The target was SsrA-binding protein, with the sequence: MTKEARERDITQNRRAFHEYHILERFEAGLVLTGSEVKSLRDNRVHLKDAYARFFGEELFLVGSHISPYGPASQFGHDPERTRKLLMHRRELDRLRGRVQERGFTLVPLRLYWSKGRAKAELGLGQGKKLHDKRVAIRERMERREMDRAMARGRQRGR

The starting nanobody, numbered sequentially along its chain, was: QVQLQESGGGLVQPGGSLRLSCAASGFTLSGHLTYWVRQAPEKGLEWVSVILILEGRTYYADSVKGRFTVSRDNAKNTLYLQMNSLKPEDAAQYYCAKEVSLRDLEGFFVRGQGTQVTVSS

Predicted complex (target, then binder):
Amino acid sequence: MTKEARERDITQNRRAFHEYHILERFEAGLVLTGSEVKSLRDNRVHLKDAYARFFGEELFLVGSHISPYGPASQFGHDPERTRKLLMHRRELDRLRGRVQERGFTLVPLRLYWSKGRAKAELGLGQGKKLHDKRVAIRERMERREMDRAMARGRQRGR
Amino acid sequence: QVQLQESGGGLVQPGGSLRLSCAASGFTLSGHLTYWVRQAPEKGLEWVSVILILEGRTYYADSVKGRFTVSRDNAKNTLYLQMNSLKPEDAAQYYCAKEVSLRDLEGFFVRGQGTQVTVSS
Repeated sequence: MTKEARERDITQNRRAFHEYHILERFEAGLVLTGSEVKSLRDNRVHLKDAYARFFGEELFLVGSHISPYGPASQFGHDPERTRKLLMHRRELDRLRGRVQERGFTLVPLRLYWSKGRAKAELGLGQGKKLHDKRVAIRERMERREMDRAMARGRQRGR
Repeated sequence: QVQLQESGGGLVQPGGSLRLSCAASGFTLSGHLTYWVRQAPEKGLEWVSVILILEGRTYYADSVKGRFTVSRDNAKNTLYLQMNSLKPEDAAQYYCAKEVSLRDLEGFFVRGQGTQVTVSS
């Protein structure tokens, strides 16, 4: 299937553009359950507080909210479960290096349909406000210490 | 309401074994990145292991690799840490933790009260 006639936005993270200078953009696939796909077809999703991060060589979307499909199925659903992102290996490795060593935040900018599949556009963002930037950097430093501990015991593919 | 409850700590001799449990409620454990972390007196928080979503791939800190095993029981919504060949350096308060969205907390993790592991003769 081609993307040009069927590309359609699901949601945009307008808050990200107000809070960050977006330095670079990346496309990623998104691993979803069948019920989540159904919810996305009805645009039952928001990205307001979401971010992407690495664990080892894998990239994850944290804090995205996909509402359960159907009002009666709230229990047993986890609308904010962590979701795996898929990206070309070379691009993934380059991005990991930049995020791991710097005070950047990787944020989802939008979700959209392309060739019948849900995709995410990710932005490499630098915080606009000094106060927000200091808080985000401190919290990312704690996570980066964990990421560095994990990375010390692994070979990295390129 | 998200809650994590660690248990299974205690006093053990060097070379001994211990199994920690972390009961989770208010979220589905297998759908989130979950961790074991530890803190010894006068030291910062140290990552021990993580189990990922999907296939459940695991990663370990170098200091525990080969000795500790993290696992997850999805039916019980419980995370485990099997600790073998314990050393005095492993003595610490152990916590399980869940990664959260940017809005939720002043850190990146929700964790329980922890369980104490003491290693001595």

All structures and effects on binding described here were computed, resting on a model's assessment of the interface rather than on measurement.

The first variant, L33→M/I53→D, altered two hydrophobic binder residues: L33 in CDR1 lay against target F55 and T82, and I53 in CDR2 against target F60 and T82. The pair was expected to hurt binding, and the nanobody could no longer be placed reliably. Burying a carboxylate beside a phenyl ring was a plausible cost, although the two substitutions were not separated.

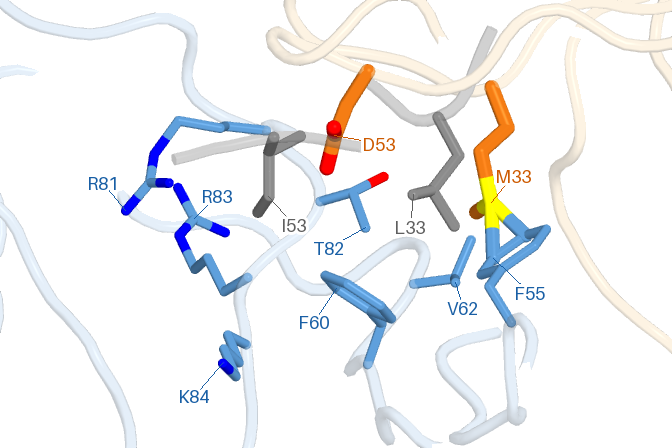
L33→M/I53→D near target F55, F60 and T82, with old side chains in gray, new ones in orange and target residues in blue. Here and below, any dashes link polar atoms that lie close in one sampled model; the text follows the consensus of the predictions, so the two can differ.

L33→R/L54→Y replaced the same CDR1 leucine along with a CDR2 leucine that touched target K84. This too was expected to hurt. No dependable binding geometry emerged, perhaps because charged arginine suited the surface around target F55 poorly, or because tyrosine needed more room.

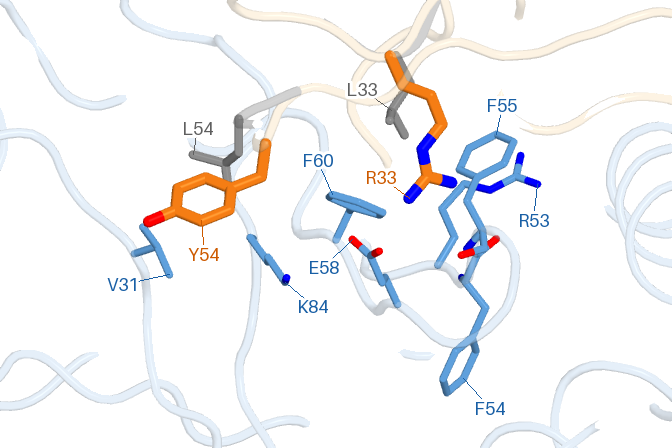
L33→R/L54→Y laid onto the parent's pose, near target F55 and K84.

In CDR3, F108→R/F109→V removed two aromatic rings. Binder F108 had rested on target E139 and R143, whereas F109 had no consistent partner. The variant was expected to hurt, and its placement was uncertain. Repulsion between the new arginine and target R143 may have contributed.

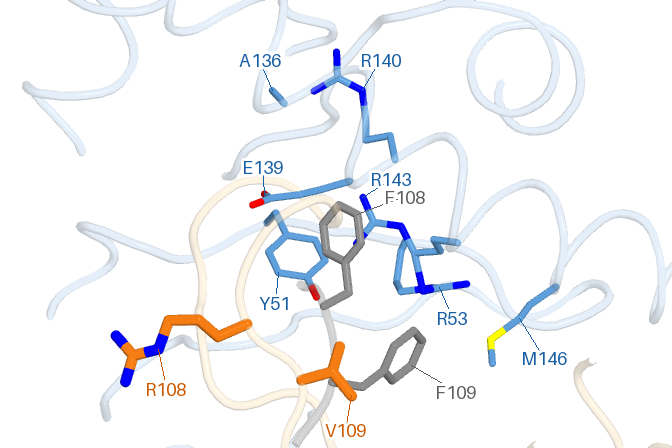
F108→R/F109→V laid onto the parent's pose, near target E139, R143 and M146.

S101→N enlarged a CDR3 serine that only grazed target D49, Y51 and G63. The expected effect was to hurt binding. With no trustworthy model of the complex, contacts offered no explanation, though the site may have had little space for an amide.

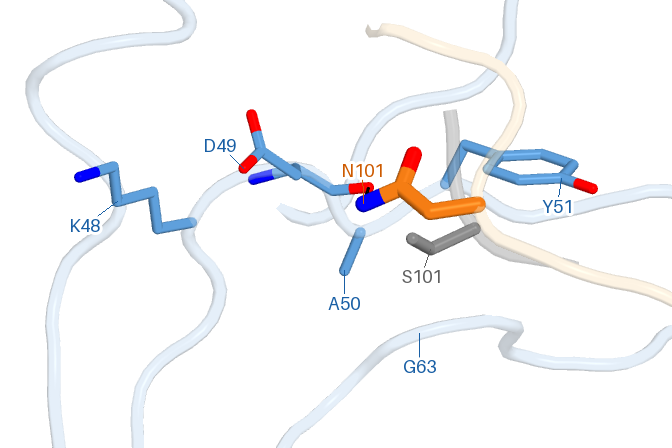
S101→N beside target D49, Y51 and G63.

Y59→G deleted a CDR2 side chain that leaned on target M150 and R154. Its removal was expected to hurt, and left the binder without a well-defined position. Glycine offers no comparable packing surface and loosens the backbone, either of which could have mattered.

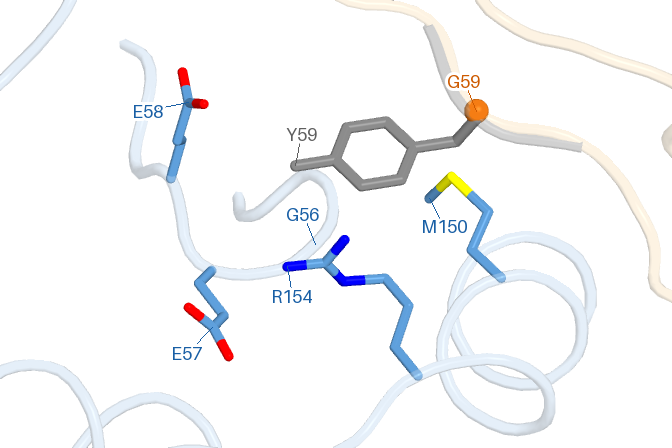
Y59→G laid onto the parent's pose, near target M150 and R154.

E99→I replaced a CDR3 glutamate that formed salt bridges with target R53 and R143, hydrogen-bonded to target Y51, and lay against that tyrosine and V62. Isoleucine was expected to hurt. No reliable arrangement was found, probably because a hydrocarbon side chain could neither balance the arginines nor accept the hydrogen bond.

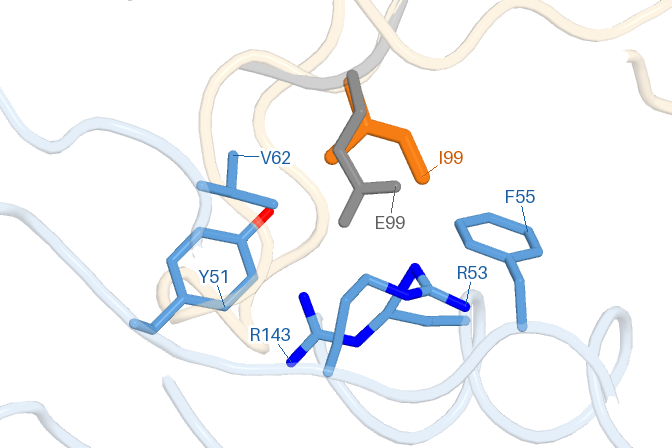
E99→I laid onto the parent's pose, among target Y51, R53 and R143.

G31→N/Y35→F changed two CDR1 positions. G31 shared a backbone hydrogen bond with target T82, while Y35 made no persistent contact. Together the substitutions were expected to help, and this variant became the parent sequence. N31 kept the backbone bond and added packing against target R81, and F35 met target F55 and M146. The binder shifted, losing some CDR1 contacts with target D78, while its E99 switched hydrogen-bond partners from target Y51 to T82. The added packing may explain the gain, but neither substitution could be credited alone.

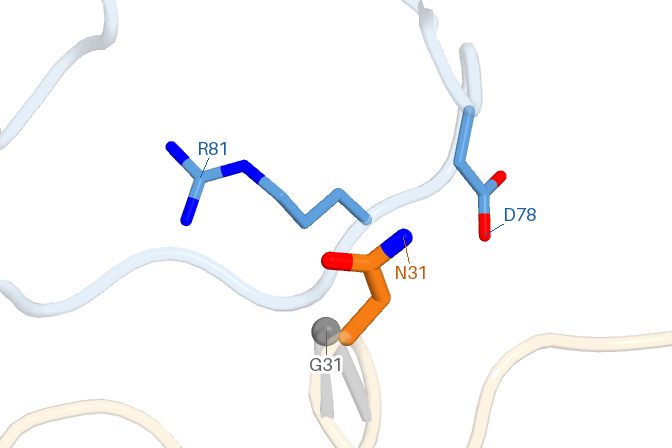
G31→N near target D78 and R81.

L52→T/G107→P shortened a CDR2 leucine then touching target F55, E58 and F60, and replaced a CDR3 glycine that skimmed target E139. This combination was expected to help greatly and was carried forward as the parent sequence. T52 retained contact with target F60, and P107 settled against target Y51. Binder E99 regained its hydrogen bond to that tyrosine, although binder V100 lost its own, and binder R57 lost a salt bridge to target E58. Proline restricts the backbone and stacks well on aromatic rings, so it may have organized CDR3, while the smaller threonine may have eased the fit of CDR2. Their shares remained unresolved.

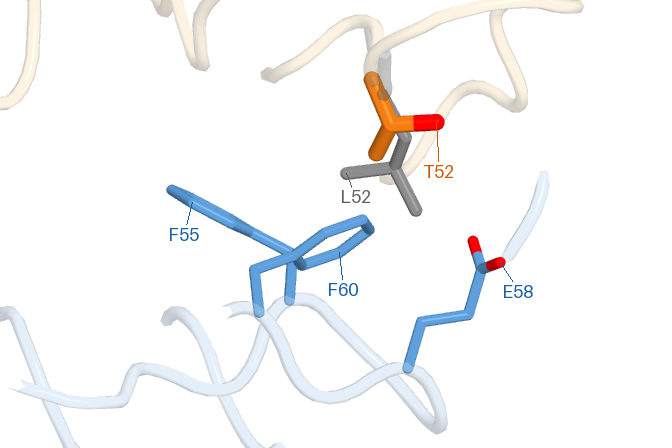
L52→T beside target F55, E58 and F60.

I53→F/E99→A enlarged the isoleucine lying on target F60, T82 and R83, and truncated the glutamate that engaged target Y51, R53 and V62. The result was expected to hurt badly. In a shifted complex, F53 reached only target F60, and A99 scarcely met target Y51 and V62. Loss of the salt bridge and hydrogen bond was a likely cause, consistent with E99→I, though the bulkier ring could have added to it.

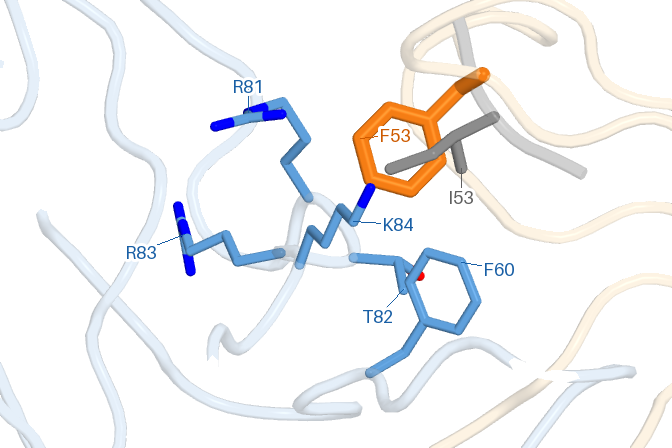
I53→F near target F60, T82 and R83.

Y59→E/L102→H altered two well-connected residues. Y59 now touched target F55, G56, E58, R154 and Q155, hydrogen-bonding to E58. In CDR3, L102 covered target D49, A50 and Y51 and paired its backbone with that of D49. These substitutions were expected to hurt severely. E59 stayed against target F55 and formed a salt bridge with target R154, but H102 kept only a glancing contact with target D49, and the binder moved. The new ion pair apparently could not repay the lost packing and hydrogen bonds.

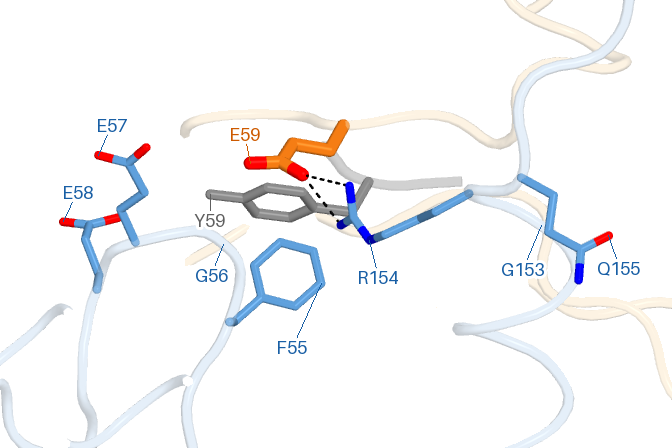
Y59→E among target F55, E58 and R154.

F35→Y restored the starting residue at a CDR1 position where phenylalanine by then touched only target M150. The added hydroxyl was expected to help, making this the new parent sequence. The binder readjusted, and Y35 lay against target F55 and M146. Tyrosine may have seated the ring better between them, though no hydrogen bond to the target accounted for the preference. The result hinted that N31 had driven the earlier gain from G31→N/Y35→F, but the surrounding sequence had since changed.

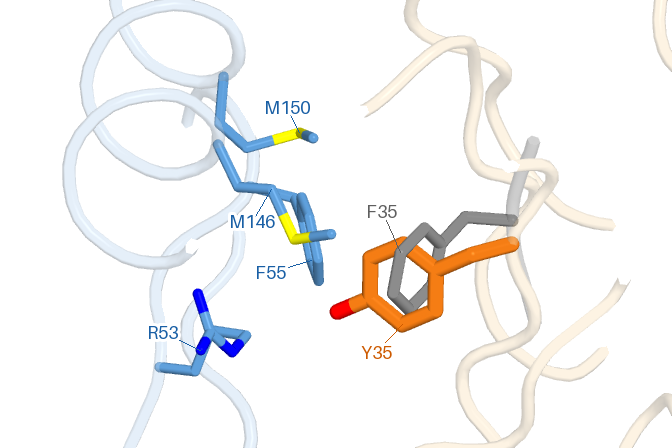
F35→Y near target F55, M146 and M150.

P107→Y put a large aromatic side chain where proline contacted target Y51 and R143. The exchange was expected to hurt. Tyrosine kept only the Y51 contact, and the accompanying shift brought binder D104 close to the similarly charged target E19. Since the glycine-bearing parent had also been outranked, proline's compact, constrained ring seemed more useful here than either bulk or flexibility.

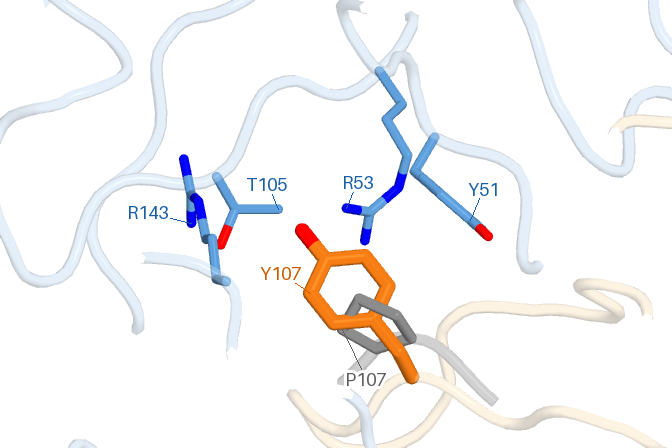
P107→Y beside target Y51 and R143.

D104→T/F109→M involved two peripheral CDR3 residues: D104 brushed target H131, and F109 was in marginal contact with target R53 and M146. The variant was expected to hurt greatly. Neither new residue held a lasting contact, and as the binder shifted, its L102 lost the backbone bond to target D49 and its E55 approached the negatively charged target E58. The direct contacts did not explain so large an effect, and one or both original residues may instead have supported the loop's shape.

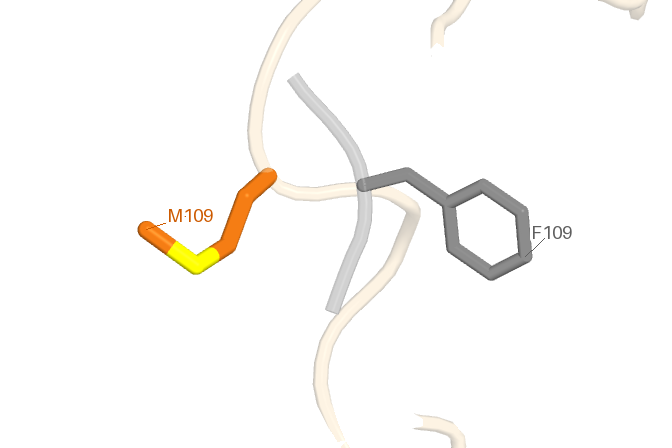
F109→M, with the parent binder laid onto the variant's pose.

Y59→N/E106→L replaced the tyrosine that lay over target F55 and G56 and hydrogen-bonded to the F55 backbone, together with a CDR3 glutamate touching target H131. Binding was expected to be hurt. N59 hardly reached target F55 and G153, while L106 turned to target R140. As with glycine and glutamate at binder position 59, the missing aromatic ring was a plausible cause, although L106 may have shared responsibility.

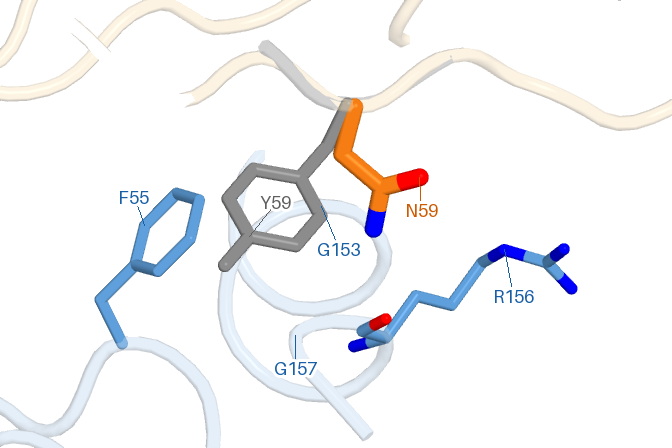
Y59→N near target F55 and G153, with the parent binder laid onto the variant's pose.

N31→L/L33→M returned to CDR1, where N31 contacted target R81 and the backbone of T82, and L33 nestled among target F55, F60 and T82. The pair was expected to hurt. Both replacements kept those partners, so their own contacts did not explain the outcome. The binder shifted, however, separating its T52 from target F60 and breaking the hydrogen bond from its Y59 to target F55. Altered side-chain shapes in CDR1 may thus have disturbed neighboring CDR2.

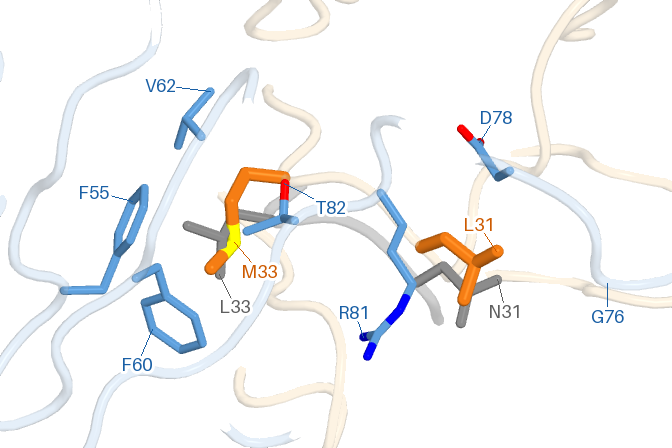
N31→L/L33→M near target F55, F60, R81 and T82.

L105→S exchanged a CDR3 leucine resting on target E19 and Y20 for a small polar residue. This single substitution was expected to hurt. Serine found no stable partner, and the repositioned binder also lost packing from its W47, E99 and S101. Leucine's nonpolar reach probably helped to pin this part of the loop to the target.

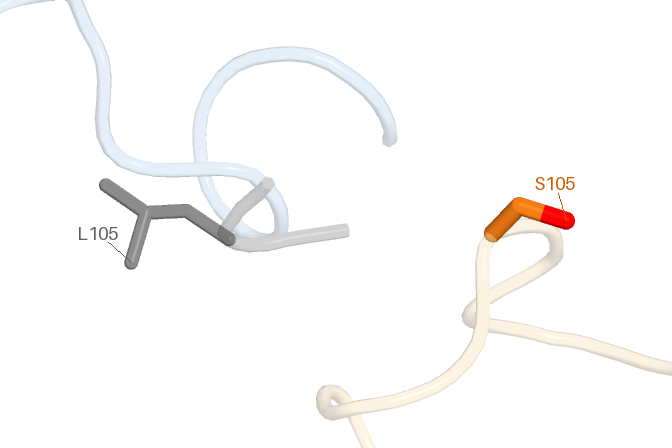
L105→S, with the parent binder laid onto the variant's pose.

E99→D/L105→A shortened both the glutamate that engaged target Y51, R53 and V62 and the leucine on target E19 and Y20. Trimming the two was expected to hurt. D99 preserved the salt bridge to target R53 but no longer reached Y51 or V62, and A105 had no regular contact. Charge alone appeared insufficient at binder position 99, though losing the leucine could itself have accounted for the decline.

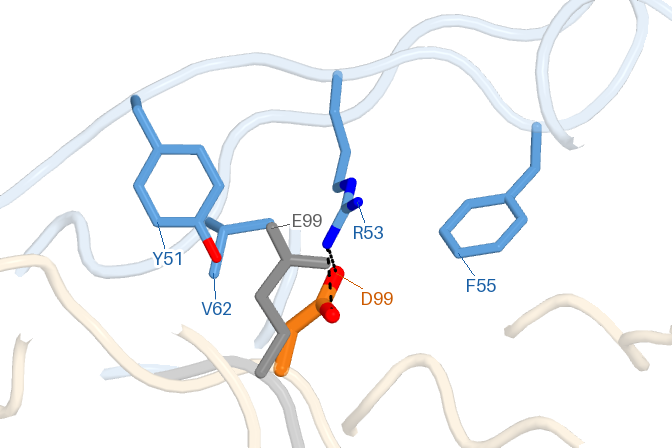
E99→D among target Y51, R53 and V62.

The best design overall carried G31→N/L52→T/G107→P, with tyrosine back at position 35. Relative to the start, these substitutions were expected to help binding greatly, and the interface was modelled with confidence.

Its sequence was: QVQLQESGGGLVQPGGSLRLSCAASGFTLSNHLTYWVRQAPEKGLEWVSVITILEGRTYYADSVKGRFTVSRDNAKNTLYLQMNSLKPEDAAQYYCAKEVSLRDLEPFFVRGQGTQVTVSS

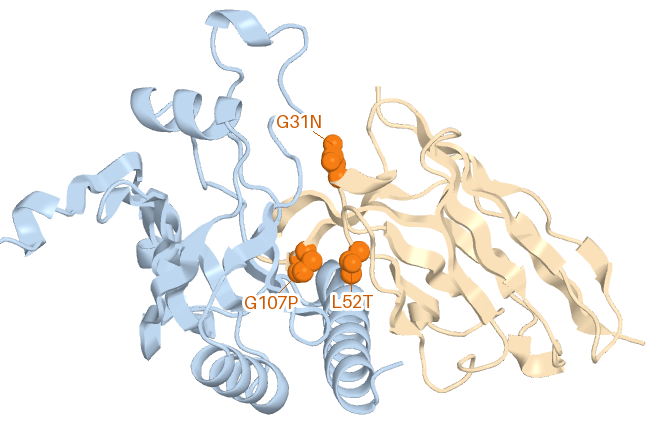
The whole final complex, with the target in pale blue, the binder in pale orange and the side chains changed by G31→N/L52→T/G107→P as orange spheres.

The predictions favored a binder that covered target F55, F60 and T82 with closely fitting, uncharged side chains: leucine at 33, threonine at 52 and isoleucine at 53, flanked by tyrosines at 35 and 59. Asparagine at binder position 31 extended this surface to target R81, while framework V37 and W47 met the target helix around M146. In CDR3, the preference was for glutamate at 99, with the charge to pair with target R53 and the length to hydrogen-bond to target Y51. Around it, the favored binder residues were a small serine at 101, leucine at 102 and proline at 107 against target Y51, and leucine at 105 reaching target E19 and Y20.

Single substitutions supported the choices at binder positions 35, 59, 99, 101, 105 and 107 most directly, whereas those at 31, 33, 52, 53 and 102 rested on paired changes. The predictions argued against putting charge into the hydrophobic patch, removing the ring of binder Y59, neutralizing its E99 or shrinking its L105. They also favored leaving binder D104 and F109 in place, since residues that scarcely touched the target may still have held CDR3 in shape.